The target is a lipocalin/cytosolic fatty-acid binding domain-containing protein from Delphacidae, possibly just one domain of it.

Target sequence: MKKTGETIAIAWLILFMAYSCHGHFFFGNCPYLEPVDDFNLTSLEGTWYEIESTGSFIESSVTRCNTPMFSLTGGKNFEFIYTRKIWTSPILISTSGSGRQIKEGRLQLTYRMPVFNVQRVPFIILDYQPNDYILAWSCTQLPFINIQRGWILSSKRSMKNETLDDLYDVIEEKGLSRRYFVTIVQDDCDQN

Starting minibinder: MTEEERQEEIEKKNAEMQEAAAQIEELYMKIILNGPDDETDEKLRKTVKKYQKLLDELADLRR

A model of the two together, with the target as the first chain:
Amino acid sequence: MKKTGETIAIAWLILFMAYSCHGHFFFGNCPYLEPVDDFNLTSLEGTWYEIESTGSFIESSVTRCNTPMFSLTGGKNFEFIYTRKIWTSPILISTSGSGRQIKEGRLQLTYRMPVFNVQRVPFIILDYQPNDYILAWSCTQLPFINIQRGWILSSKRSMKNETLDDLYDVIEEKGLSRRYFVTIVQDDCDQN
Amino acid sequence: MTEEERQEEIEKKNAEMQEAAAQIEELYMKIILNGPDDETDEKLRKTVKKYQKLLDELADLRR
């Protein structure tokens, strides 16, 4: 049962998620998307490079070298650090948290935020190839609206056009739109 | 359309989308604090639709 203080906290969560968690607003209910059946959590571990995402168009125009890193912590649990560079400057932004595998390709993330502790954010694996790529999606249901984001992650800072085209087909097959995915710049990421 | 015109239009649409997002947050806060009413619910619905239209237009421009 929500209290007045909890209601205000949820409203601030919405604001924070809209700008910090890089989602887009959609009206109505989250679509149901079937995750992969046999996701091995060890396939998540390591450093990944965000090739494309449906994140906020504002952030996509001001950050580059977006790099999630996942570390298994035992059982079905993991930690993550999501690092990105501000456009044309040496400033790095990092967001960290924990997560766990609920069932197969259905994961759940908890972001560590400055103002409040924890969110249970779905992280759904839609397609993957070990040591190659992960296609992930998230939808947070709120009254009247939802917040959605997708990621195309690669084990390298680039992806073959053939693989990317195949992933676009998967995205469309799942009922998502490839047109919302924008390229994330992965050039000169090891330099100042 | 030139590349400069395209980038200027993208910047304009981004600003409009930011404004729509701020309005969504304000309307949502109003509903949470004061409870729903028909006028505020309709405004929220229209503003989310405007946000979606801007998102689609930005996707077209970036293509």

Every structure and binding outcome here is a computer prediction rather than a measurement.

## Round 1: Positions 18 and 59

We first examine Q18->W/A59->E, and the result is a large predicted loss of binding relative to the starting design.

The binder's Q18, in helix 1, rests against target I58, and its A59, in helix 2, against target R179. Both replacements are bulkier, so crowding is possible, but the variant cannot be placed reliably on the target. The starting design remains the current lead.

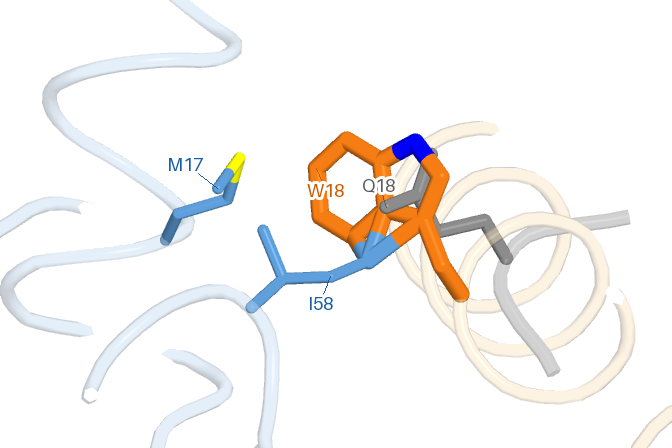
Q18->W near target M17 and I58, with the old side chain in gray, the new one in orange and target residues in blue. Here and below, any dashes link polar atoms that lie close in one sampled model; the text follows the consensus of the predictions, so the two can differ.

## Round 2: Positions 25, 44 and 51

E25->V/L44->F/Y51->L is one to drop, with far worse predicted binding than the current lead.

In the lead, E25 lies against target L15 and Y19, while L44 only grazes target F144. Y51 hydrogen-bonds to target H24 and packs against both H24 and F25. Leucine cannot make that hydrogen bond, but with three mutations and no trustworthy pose, the cause stays open.

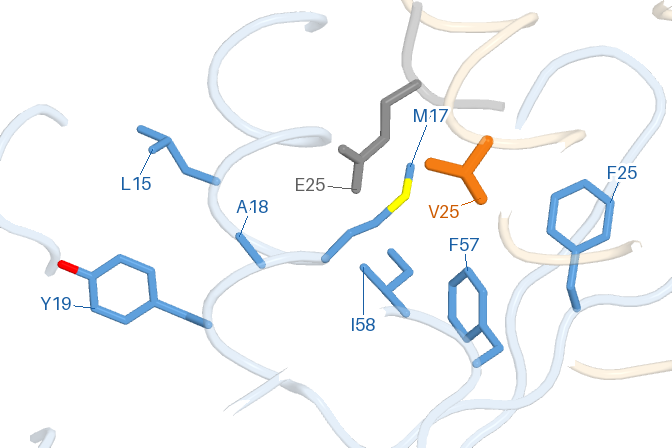
E25->V beside target L15, A18, Y19 and F25.

## Round 3: Positions 14, 25 and 60

With N14->S/E25->Y/D60->Q, predicted affinity decreases, and the lead stands.

Binder N14 only brushes target F57 and I58, but D60 forms a salt bridge with target R179, which neutral glutamine cannot keep. Tyrosine also puts a rigid ring at binder position 25. Either could matter, though the variant's placement is too uncertain to tell.

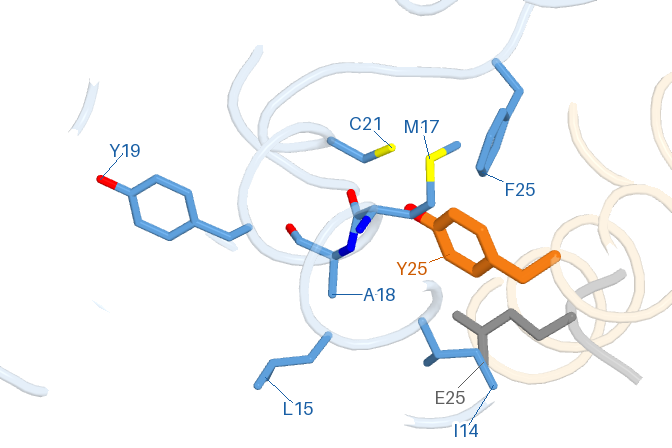
E25->Y among target I14, L15, Y19 and F25.

## Round 4: Positions 44 and 55

For L44->Q/L55->F, the computed result is a large loss against the lead.

Both leucines belong to the binder's helix 2. Glutamine brings a polar group near target F144, and phenylalanine adds bulk where L55 meets target H24 and Y180. No dependable pose emerges to separate the two effects.

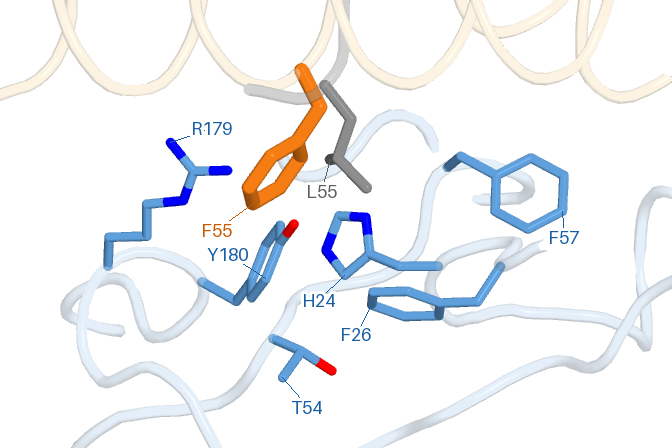
L55->F near target H24, F26, R179 and Y180.

## Round 5: Position 28

Y28->I is a keeper, predicted to bind far better, and becomes the current lead.

The tyrosine in helix 1 touches target I14, P143 and I145 and hydrogen-bonds to the backbone of P143. Isoleucine keeps only the packing against P143 and I145. Its neighbors rearrange, however: binder I31 reaches target P143, P36 reaches target F144, and I32 trades target T7 for I10.

A compact hydrophobic side chain probably lets this end of the binder settle against the target's nonpolar 143–145 stretch, which seems worth more than the hydrogen bond.

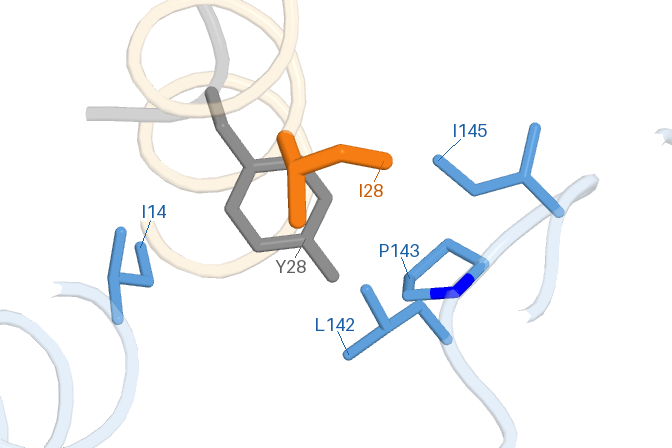
Y28->I with target I14, L142, P143 and I145.

## Round 6: Positions 14 and 15

As a result of N14->D/A15->I, predicted affinity increases, and both mutations carry forward.

In helix 1, N14 only skims target F57, whereas D14 packs against F57 and I58. A15 has no consistent contact, and isoleucine just reaches target I58. Better coverage of this hydrophobic loop may explain the gain, though neither mutation is tested alone.

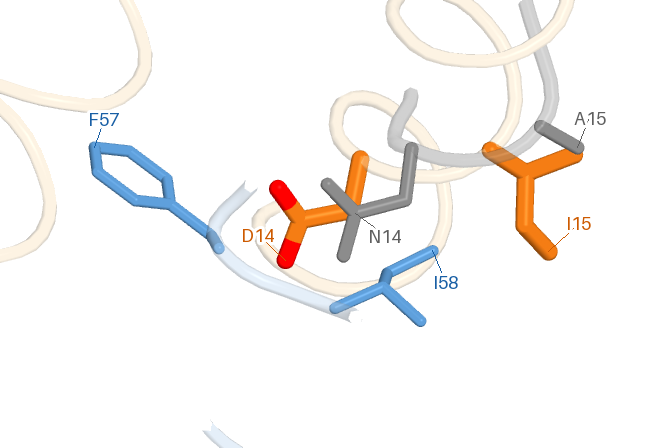
N14->D/A15->I beside target F57 and I58.

## Round 7: Positions 21, 25 and 41

Next we examine A21->G/E25->M/D41->N, and the result is a predicted gain. This becomes the current lead.

Binder E25 touches only target L15 at this point, while methionine spans L15, F25 and F57. A flexible, nonpolar chain plausibly suits that greasy cluster. Position 21 stays in marginal contact, and binder N41 sits on target F144 as the aspartate does.

Elsewhere, binder M17 picks up target H24, I28 picks up L142 and Y51 picks up F57, while D14 lets go of target F57 and I58. The credit belongs to the three mutations together.

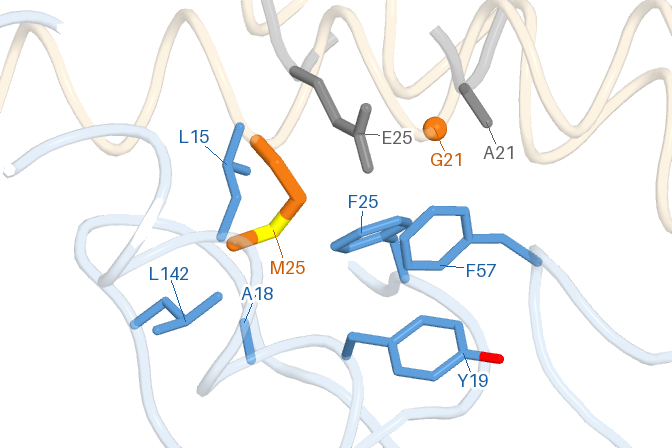
E25->M and A21->G near target L15, F25 and F57.

## Round 8: Position 51

Y51->I gets dropped, as it is predicted to bind far worse than the lead.

This tyrosine in helix 2 hydrogen-bonds to target H24 and packs against H24, F25 and F57. Isoleucine has neither the ring nor the hydroxyl, and the model no longer finds a convincing complex. This single mutation suggests that Y51 is an anchor, without revealing which feature matters more.

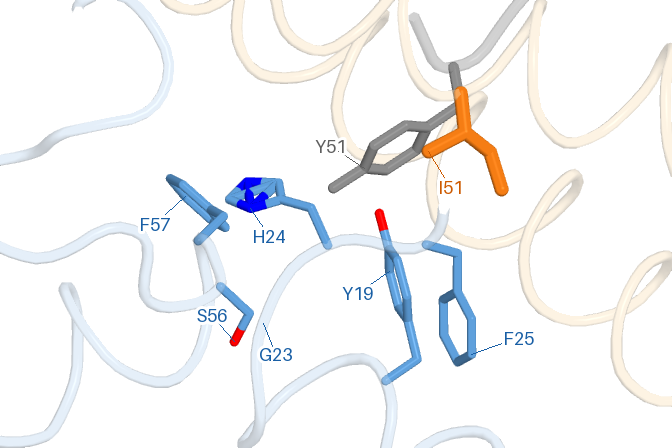
Y51->I with target H24, F25 and F57.

## Round 9: Positions 11, 25 and 52

With E11->F/M25->D/Q52->M, predicted affinity falls sharply, so the lead is unchanged.

Binder position 11 has no lasting target contact before or after. D25 keeps target L15 and hydrogen-bonds to S20, but gives up F25 and F57. M52 packs against target F26 and F27, but loses the glutamine's hydrogen bond to the backbone of target F25. Both trades could be costly.

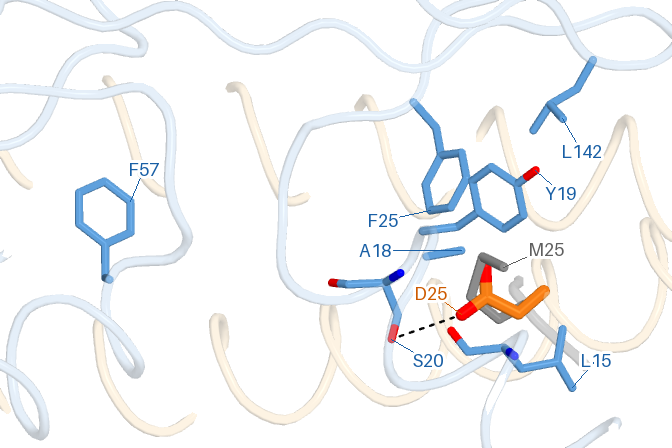
M25->D near target L15, S20, F25 and F57.

## Round 10: Positions 49, 55 and 56

Testing K49->Q/L55->I/D56->H gives a large computed loss relative to the lead.

Along helix 2, Q49 loses the lysine's contact with target F27, while I55 still meets target H24 and Y180. D56 has a salt bridge to target R179 and a hydrogen bond to Y180. Histidine keeps neither, instead touching R179 and making a backbone hydrogen bond with it. The lost charge pair is a likely contributor, but is not isolated here.

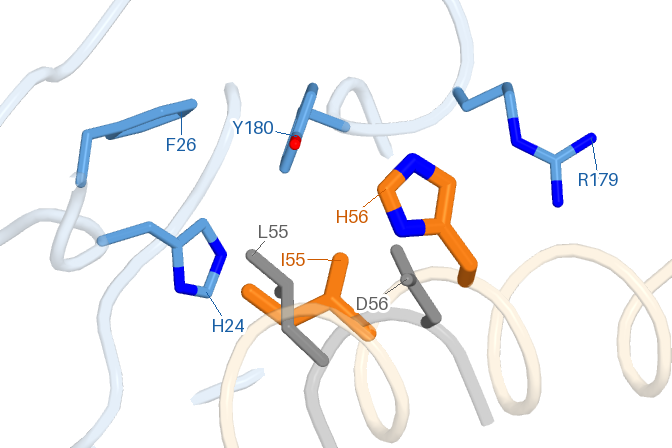
L55->I/D56->H beside target H24, R179 and Y180.

## Round 11: Positions 25 and 52

M25->D/Q52->M is another to discard, with much weaker binding predicted.

Binder D25 now touches only target I14, and M52 again swaps a hydrogen bond for packing against target F26. Binder I28 also slips off target L142 and P143. Evidently the loss in round 9 does not require E11->F.

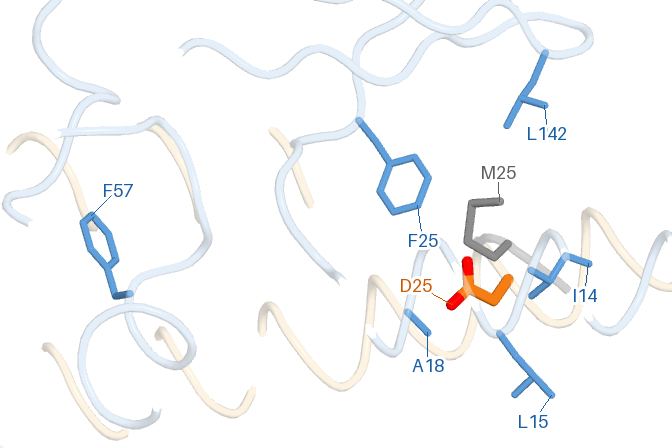
M25->D with target I14, L15, F25 and F57.

## Round 12: Position 25

As a result of M25->D alone, predicted affinity drops steeply, and methionine stays.

Aspartate holds on to target L15 but loses F25 and F57. Binder M17 also leaves target H24, and Y51 leaves F57. A short, charged side chain seems unable to bridge this hydrophobic cluster. Since this mutation suffices for a large loss, rounds 9 and 11 say little about Q52->M itself.

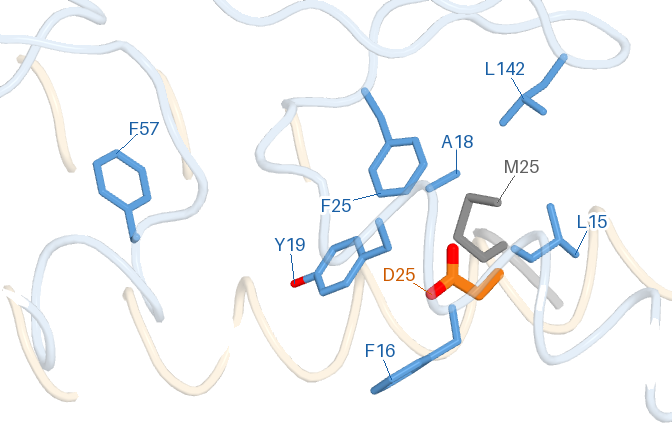
M25->D near target L15, A18, F25 and F57.

## Round 13: Position 32

For I32->R, the predicted result is rough parity, and the lead keeps its isoleucine.

I32, late in helix 1, packs against target P143, whereas arginine only brushes L142 and P143. This position probably lies at the rim, where a long, charged side chain can turn toward water at little cost.

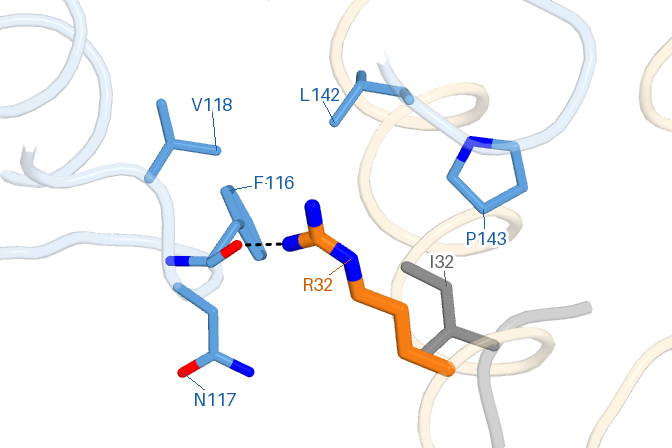
I32->R near target L142 and P143.

## Round 14: Positions 41, 51 and 63

N41->R/Y51->L/R63->E is set aside, since it is expected to bind far worse.

Glutamate should relieve the like-charge pairing of binder R63 with target R178 and R179, while arginine puts a larger, charged residue where N41 meets target F144. Leucine removes the ring and hydroxyl of Y51. No reliable pose results, as with every variant lacking that tyrosine, which makes Y51->L the main suspect.

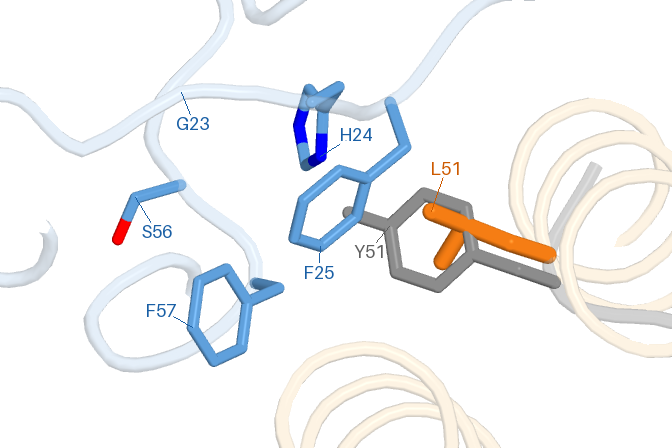
Y51->L, laid onto the earlier design's pose, with target H24, F25 and F57.

## Round 15: Positions 28 and 29

With I28->Y/M29->V, predicted affinity decreases greatly, and the lead holds.

Tyrosine regains its hydrogen bond to the backbone of target P143 and adds a contact with target F16. Yet binder I31 loses target P143 and F144, and I32 loses P143. Valine touches only target L13, where M29 covers A11, I14 and L15. The result echoes round 5, though shortening M29 may also contribute.

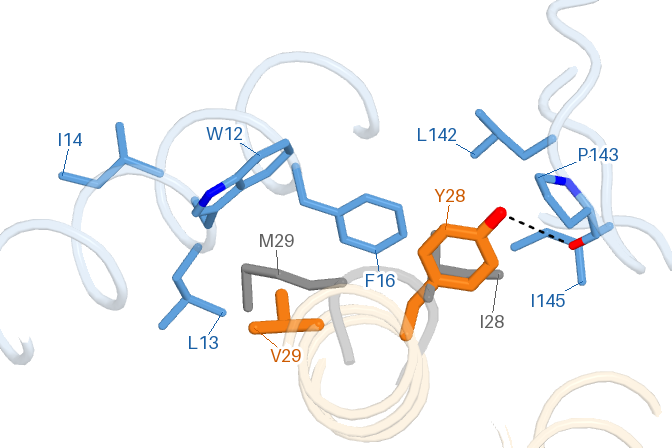
I28->Y/M29->V with target L13, I14, F16, P143 and I145.

## What the predictions favor

The best design comes from round 7. It carries N14->D/A15->I/A21->G/E25->M/Y28->I/D41->N, has a confidently modelled interface and is predicted to bind far better than the start.

Final sequence: MTEEERQEEIEKKDIEMQEAGAQIMELIMKIILNGPDDETNEKLRKTVKKYQKLLDELADLRR

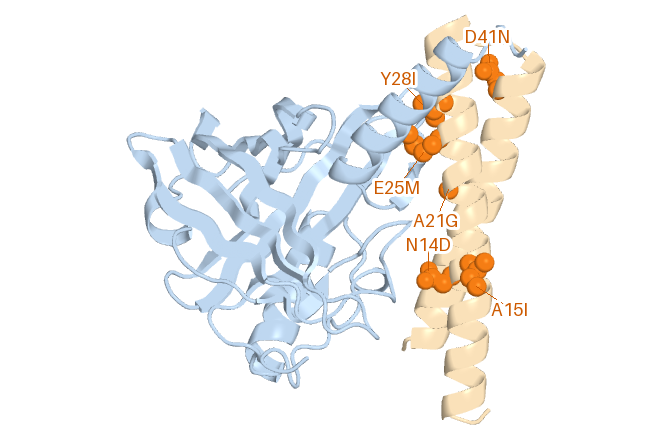
The whole final complex, with the target in pale blue, the binder in pale orange and side chains that differ from the start as orange spheres.

The predictions favor a largely hydrophobic face with a few well-placed polar groups. Single mutations give the firmest guidance: the binder does best with compact isoleucine at 28 against target L142, P143 and I145, flexible methionine at 25 across L15, F25 and F57, and tyrosine at 51 against H24. Binder position 32 tolerates arginine.

Evidence elsewhere comes from combined mutations. It supports keeping binder M29 on the target's N-terminal helix, L55 against target H24 and Y180, and the acidic D56 and D60 paired with target R179. Binder Q52 supplies a hydrogen bond to the target backbone, though its value is unresolved.

The clearest things to avoid in the binder are aspartate at 25, tyrosine at 28 even with its extra hydrogen bond, and an aliphatic replacement for Y51.